Fitting a minibinder to a charged nuclease surface

Lysines, arginines and histidines are interspersed with aromatic and aliphatic side chains at this site, and that poses a chemical problem. Covering a greasy patch pays, but covering a polar group costs it its water unless the binder supplies another partner. The target is the Phage-Barnase-EndoU-ColicinE5/D-RelE like nuclease 4 domain-containing protein of Limosilactobacillus reuteri, and the binder has 81 residues and three helices. Every structure and binding effect here comes from computation, not measurement.

Target sequence: MSIKDDLLLEAANKYHSLSGSKLIITLGKRGTTSEIVVDFKPSNFYHLAGLHKLKDIQVVRGHNTANVLNKILKGKLTNAMIEKSSFYNDMKERLKILSEFPDILKSNKLVWKFNKVRISRWTKIPWDYLIDYGIGDNETYVFLRAKGNSNHCFCISAFRKTKDYTRMQVRMTVLKVVLTNDTGDGKTIYQRKG

Starting binder: MSEEELDRLAARYYDELLRLFERVAARYSGYDYDDDEEDPEYDIAFNEVREALIEVIRREGRLLTEEEAARIYRREVLRED

Structure prediction before any mutation:
């Protein structure tokens, strides 16, 4: 019944279902334990959905990208409207990923930390963590950028794997994964035994 | 400046923001950002330059100069100390 429905709206609804939630990942490396906290703010949907790639239409009016998510949820910006862009095919796969995002975030994962000591000559721009959901049909990287020097991160990019971003990076041991809801109640998704 | 005034100014400068971002990114990147379209570096660079533009508009009521954008790119995008 909704197959002809709005892929952009599907992606927005799934991302919005994470609003107020936090993904809390406890990581280990060489006897040291650390924790990262990932939130899902409305303003981050703009880049995750690839709306910034639609260079031939103006999706953002003003400075506040959070309003874009709200316009989509209210039906004021639709998939049919963005399909008119000659850049739509460059970003539509991101919408498919976001339509599955809550399930992807709950799936088995590997975590890599950006290694600036071993920075390849391919990139100089640090992402901070990479979540590899590359098992089975999910084949998705989710990149995290830290807010300043804190352990609070946001998802900056999520896309299907086309090249190996894990080469020469630091594999972290995932010790525990908790997804909280908007009241702070947490559900343990994964706990490493031992 | 009010949030409404900030919105109007940011909207007015949007195309100039895009062009400024592309010039500065090309200056400091060895990658062709259009090569595969699935590159986290482009998303990071665009986001940080846009945030810097908003901050200059909020503080001074004007768009960044190219040299201001270049300094901000090095500090915020590349995290050079």
């Amino acid at each position: 019944m909704s197959i002809k429905d709005d892929l952009l709206l599907e992606a927005a609804n799934k991302y919005h279902s994470l609003s107020g939630s936090k993904l809390i990942i406890t990581l280990g490396k060489r006897g040291t334990t650390s924790e990262i906290v990932v939130d899902f703010k409305p303003s981050n949907f703009y880049h995750l959905a690839g709306l910034h790639k639609l260079k031939d239409i103006q999706v953002v009016r003003g400075h506040n990208t959070a309003n874009v998510l709200n316009k989509i949820l209210k039906g004021k910006l639709t998939n049919a409207m963005i399909e008119k862009s000659s850049f739509y095919n460059d970003m539509k796969e991101r919408l498919k990923i976001l339509s599955e995002f809550p399930d992807i975030l709950k799936s088995n994962k590997l975590v890599w930390k950006f290694n600036k000591v071993r920075i390849s000559r391919w990139t100089k721009i640090p992402w901070d963590y990479l979540i590899d959901y590359g098992i089975g049909d999910n084949e998705t990287y989710v990149f995290l950028r830290a807010k300043g020097n804190s352990n609070h991160c946001f998802c900056i990019s999520a896309f299907r794997k086309t090249k190996d971003y894990t080469r020469m990076q630091v594999r972290m041991t995932v010790l525990k994964v908790v997804l909280t809801n908007d009241t702070g109640d947490g559900k343990t998704i994964y706990q490493r035994k031992g | 400046m009010s949030e409404e005034e900030l919105d109007r100014l940011a909207a007015r400068y949007y195309d100039e923001l895009l062009r400024l971002f592309e010039r500065v990114a090309a200056r400091y990147s060895g990658y062709d950002y259009d090569d595969d379209e699935e590159d986290p570096e482009y998303d990071i660079a665009f986001n940080e330059v846009r945030e810097a533009l908003i901050e200059v508009i909020r503080r001074e009521g004007r768009l960044l100069t190219e040299e201001e954008a270049a300094r901000i790119y090095r500090r915020e995008v590349l995290r050079e100390d």

Each step makes replacements in the best design so far, called the template, and is judged against it.

Q: Do A10L and E38D together reduce the binder's affinity for the target?

A: No, they are predicted to raise it. In the binder's first helix, Ala10 touches only the target's His63, while the larger leucine also reaches Asn64. In the following loop, Asp38 keeps the glutamate's salt bridges to target Lys53 and Arg94 and its contact with Phe159, but loses a backbone hydrogen bond to Tyr165. Leucine's wider coverage may help, though neither replacement is tested alone. Both enter the template.

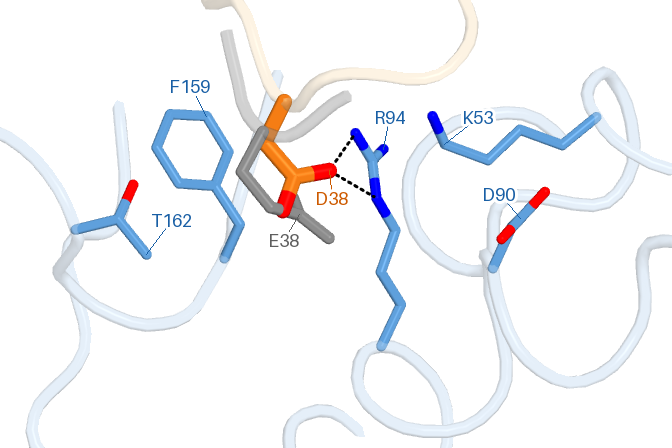
E38D near target Lys53, Arg94 and Phe159, with the old side chain gray, the new one orange and target residues blue. The close-ups each come from a single predicted structure, whose polar contacts are dashed; only those that persist from model to model count as bonds in the text.

Q: How does a variant with D38E, F46E and R79Q compare with the template?

A: It probably underperforms by a wide margin. Binder Glu38 regains the bond to target Tyr165. In the second helix, Glu46 trades phenylalanine's aromatic contact with target His47 for a hydrogen bond and adds a salt bridge to Arg61. Near the binder's end, Gln79 forfeits arginine's salt bridge to target Asp128 and hydrogen bond to the Ala146 backbone, and two nearby backbone bonds to Arg145 vanish. Losing that anchor is a plausible cause, but the three effects cannot be separated. The template stands.

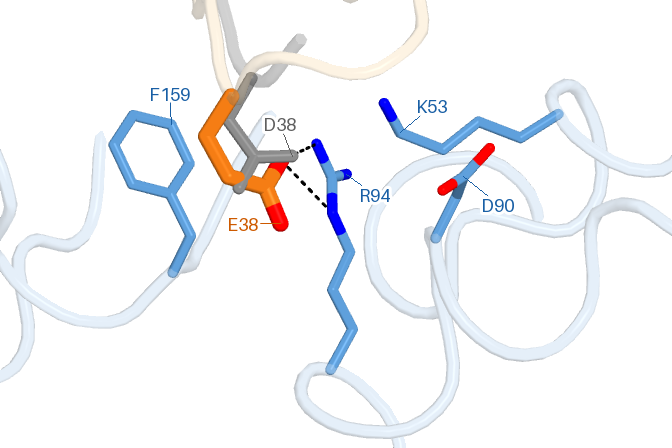
D38E beside target Lys53, Arg94 and Phe159.

Q: What is the predicted binding consequence of D7E?

A: Improvement. Asp7, in the binder's first helix, hydrogen-bonds to target Asn67 and the Asn64 backbone. Glutamate keeps the backbone bond, lies against Gly62, His63 and Asn64, and forms a salt bridge with Lys71. One extra methylene apparently brings the charge within reach of the lysine. Glu7 is carried forward.

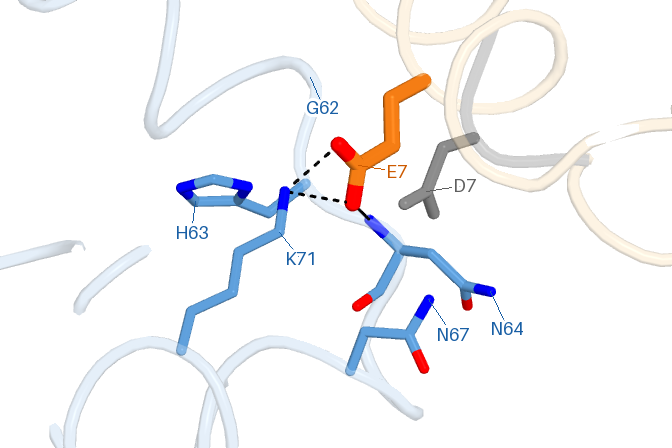
D7E among target Gly62, His63, Asn64, Asn67 and Lys71.

Q: What do D34S, F46H and V49L together mean for binding?

A: Enhanced binding, in the model. Binder positions 34 and 49 make no lasting contact with the target before or after. Phe46 rests against target His52, and histidine keeps that contact while also touching and hydrogen-bonding to His47. A ring with polar nitrogens seems well suited to this histidine pair, although the other replacements could contribute indirectly. All three join the template.

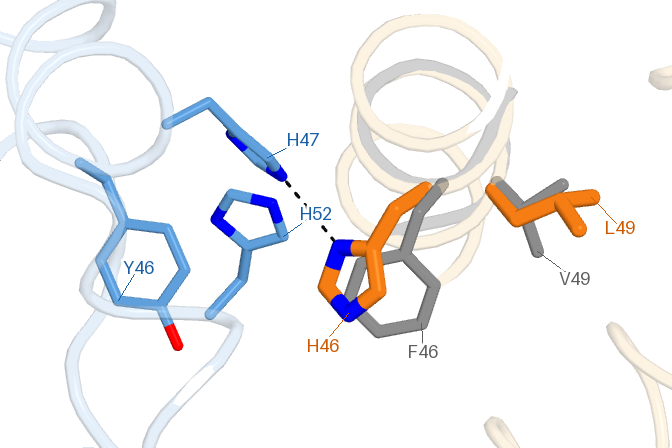
F46H and V49L, with target Tyr46, His47 and His52.

Q: Could you say whether E37G with N47A is a favourable change?

A: It is predicted to be neutral. Gly37, in the binder's loop, keeps the backbone bond to target Lys53 but loses glutamate's salt bridge to Lys163. Ala47, in the second helix, still touches target His47 but gives up asparagine's hydrogen bonds to it and the contact with Ile156. These polar links may gain little over bonds to water. The template is unchanged.

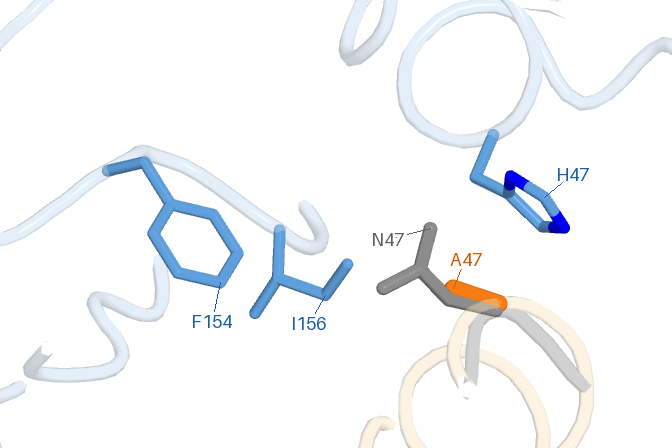
N47A near target His47, Phe154 and Ile156.

Q: Does A11G weaken the binder's hold?

A: No, predicted affinity stays about the same. Ala11, in the binder's first helix, only grazes target Gln58, Arg61 and Gly62, while glycine makes a backbone hydrogen bond to Arg61. Glycine's low helix propensity may offset that gain. The template keeps alanine.

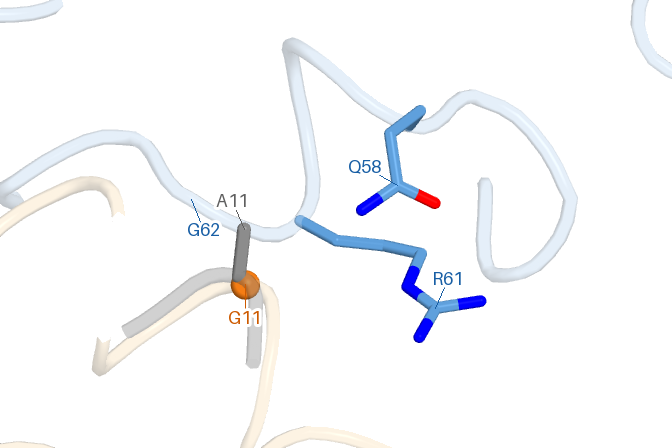
A11G beside target Gln58, Arg61 and Gly62.

Q: How does L78R measure up against the template?

A: It probably underperforms. Leu78, in the binder's third helix, sits against target Ile125, whereas arginine merely brushes Lys124, Ile125 and Pro126. A hydrophobic contact gives way to a positive charge near a lysine, which is likely a poor exchange. Leucine stays.

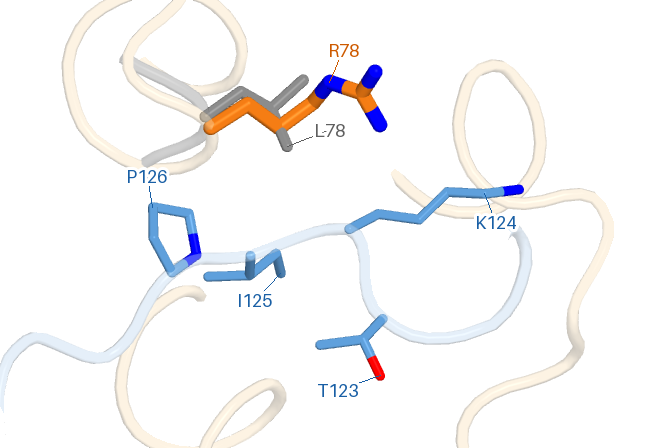
L78R near target Lys124, Ile125 and Pro126.

Q: What verdict describes the effect of I44Q on binding?

A: Decline, and the predicted drop is large. Ile44, in the binder's second helix, nestles among target Ile125, Trp127, Arg145 and Ile156. With glutamine, the binder can no longer be placed reliably, so its contacts are unknown. Burying an amide in this largely greasy pocket is presumably costly. The template retains isoleucine.

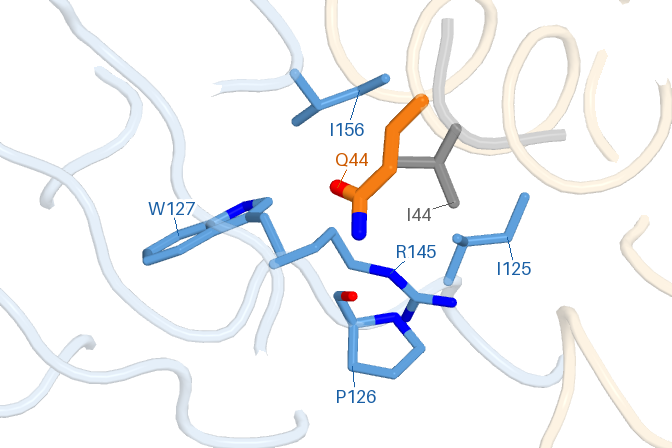
I44Q laid onto the earlier design's pose, with target Ile125, Trp127, Arg145 and Ile156.

Q: How would you summarise E22Y, Y33F and N47A in combination?

A: Essentially unaltered binding, by prediction. Binder position 22 stays clear of the target, and Phe33 makes only a glancing new contact with target Ile125. Ala47 again loses the hydrogen bonds to target His47 and the contact with Ile156, strengthening the suggestion that asparagine is dispensable. None is adopted.

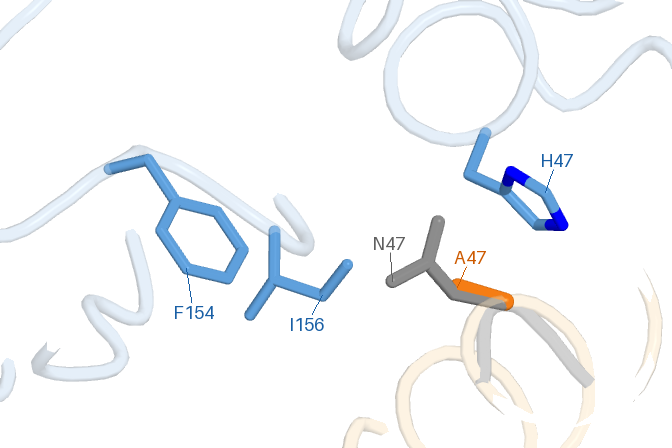
N47A with target His47, Phe154 and Ile156.

Q: Is R50N favourable for binding the target?

A: It is neither favourable nor harmful in the model. Arg50, in the binder's second helix, lies against target Tyr46 and hydrogen-bonds to the backbones of Arg61 and His63. The shorter asparagine just skims Thr65. The contacts do not explain why so much can go at no apparent cost. The template keeps arginine.

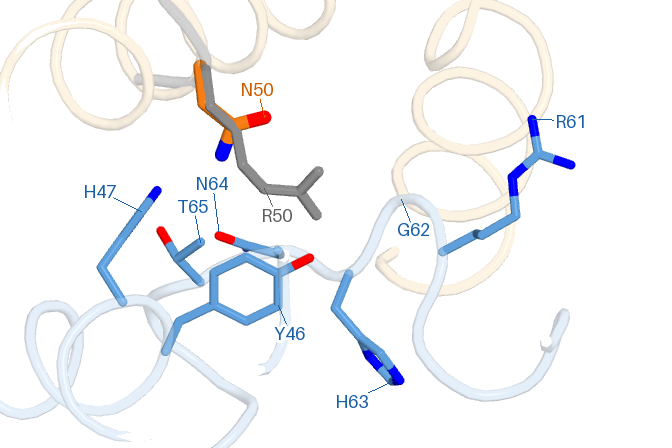
R50N near target Tyr46, Arg61, His63 and Thr65.

Q: Do E3F, S29W and D39W lower affinity?

A: Yes, they are predicted to lower it sharply, and no dependable binding arrangement emerges. In the template, binder Glu3 hydrogen-bonds to target Asn64 and Asn67, which a phenylalanine side chain cannot do. Binder Ser29 sits at the fringe of target Trp122 and Thr123, and Asp39 at the fringe of Arg94, Phe159 and Tyr165. Tryptophans may crowd these edges, but no single replacement can be blamed. All are discarded.

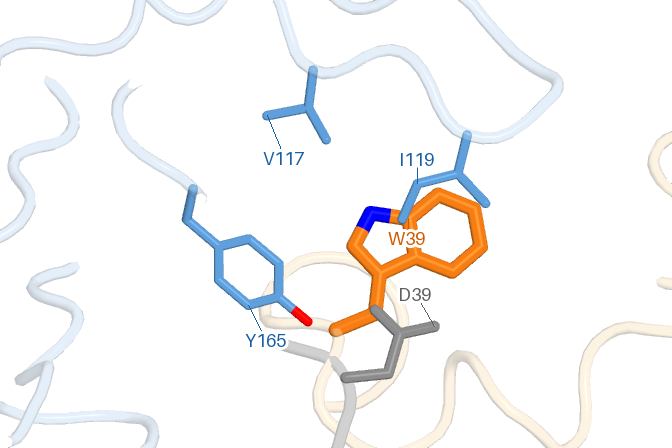
D39W with target Val117, Ile119 and Tyr165.

Q: Where does Y14Q stand relative to the template?

A: It probably matches it. Tyr14, in the binder's first helix, hydrogen-bonds to the backbone of target His52 and leans on Lys55 and Arg61. Glutamine keeps only the Arg61 contact, so the ring's other interactions seem to add little. Tyrosine remains.

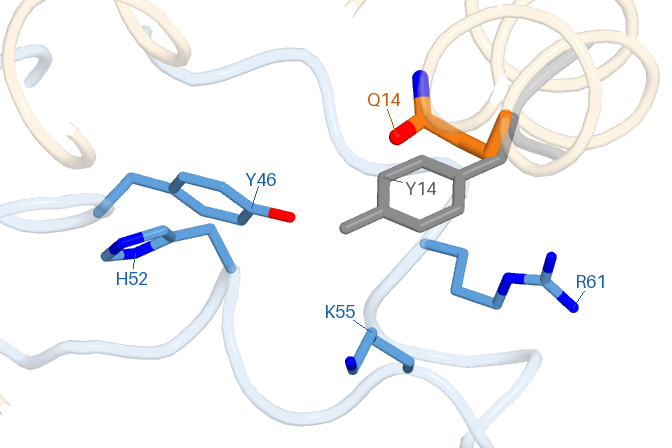
Y14Q beside target His52, Lys55 and Arg61.

Q: Can one word cover D35K, I44V and N47Y?

A: Decline, according to the prediction. Binder Asp35 forms a salt bridge with target Lys55 and a backbone bond to Lys53. Lysine loses both, perhaps repelled by like charges. Binder Val44, a carbon smaller than isoleucine, no longer reaches target Trp127. Binder Tyr47 adds contact with target Phe154 but loses a hydrogen bond to His47. The charge reversal and the underfilled pocket are both suspects, and the template stands.

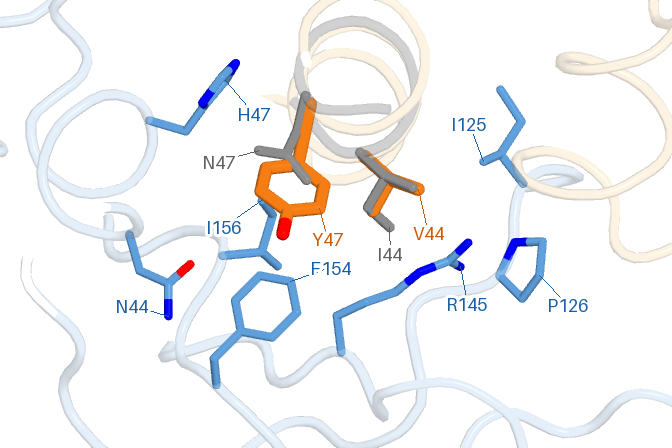
I44V and N47Y among target His47, Ile125, Arg145, Phe154 and Ile156.

Q: What is the upshot of E7S with D39V?

A: Greatly reduced binding is predicted. Binder Ser7 hydrogen-bonds to the backbone of target Gly62 but loses the Lys71 salt bridge, and neighbouring Glu3 and Leu6 also lose contacts. Binder Val39 hardly meets target Tyr165 and removes a negative charge near Arg94. The result fits the earlier value of glutamate's reach, though position 39 may matter too. Neither is kept.

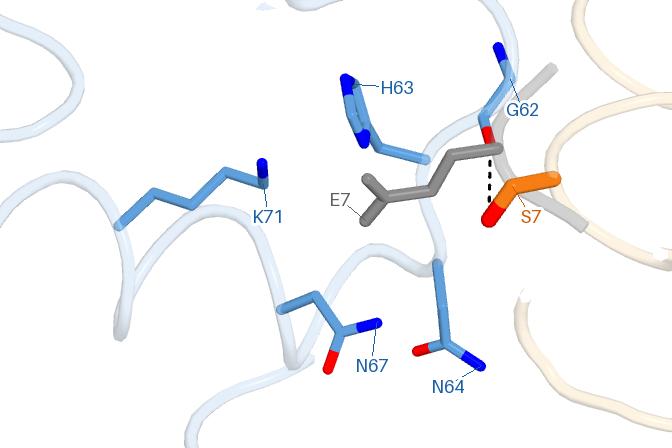
E7S near target Gly62, His63 and Lys71.

Q: Would Y31P with L78I be a favourable change?

A: No, it is computed to be strongly unfavourable. Binder Ile78 loses leucine's contact with target Ile125 and only grazes Lys124, suggesting that shape matters here as well as hydrophobicity. Binder position 31 has no consistent target contact either way, but proline could distort its loop. Several distant first-helix contacts also disappear. The cause is unresolved, and the template is retained.

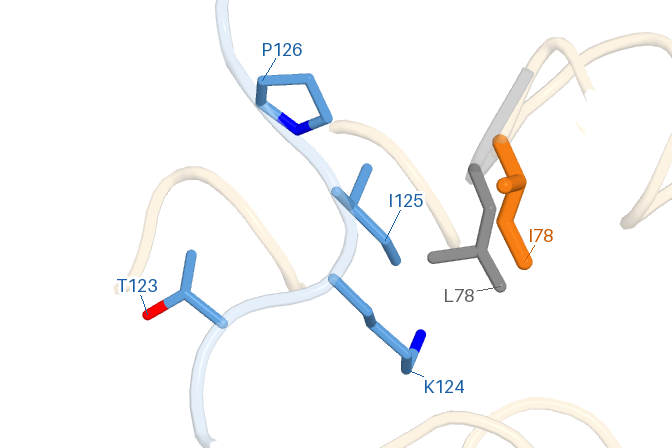
L78I beside target Lys124, Ile125 and Pro126.

The best design overall is the template from the fourth step, carrying D7E, A10L, D34S, E38D, F46H and V49L. It is predicted to bind far better than the start, with a confidently modelled interface.

Final binder: MSEEELERLLARYYDELLRLFERVAARYSGYDYSDDEDDPEYDIAHNELREALIEVIRREGRLLTEEEAARIYRREVLRED

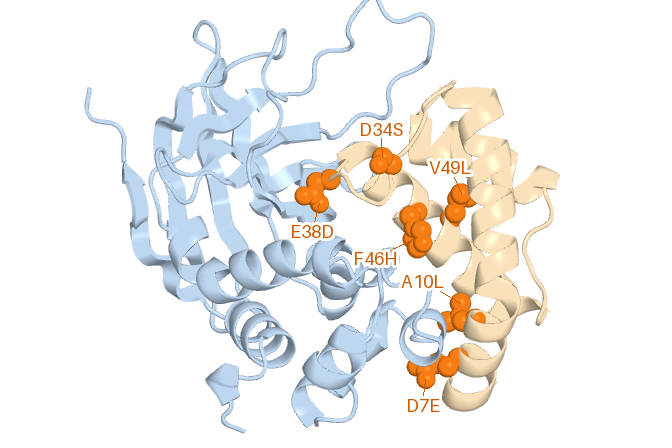
The final complex, with the target pale blue, the binder pale orange and side chains that differ from the start as orange spheres.

The predictions favour a hydrophobic centre ringed by well-placed charges. The clearest preferences come from single replacements: isoleucine at binder position 44 for the pocket around target Trp127 and Ile156, leucine at 78 against target Ile125, and glutamate at 7 to reach target Lys71.

Combined replacements lend less certain support to binder Leu10 by target Asn64, His46 against the target's histidine pair, acids at 35 and 38 facing target Lys55 and Arg94, and Arg79 paired with target Asp128. Binder Pro40, in the target's aromatic cluster, and Asp43, bonded to target His52, Ser157 and Arg94, sit within the interface but are untested. Binder positions 11, 14, 47 and 50 tolerate smaller side chains.

The predictions argue against a polar side chain at binder position 44, a positive charge at 78 and a shorter side chain at 7. More tentatively, they discourage removing the loop's acids at 35 and 39, adding bulky aromatics at the rim, or putting proline at 31.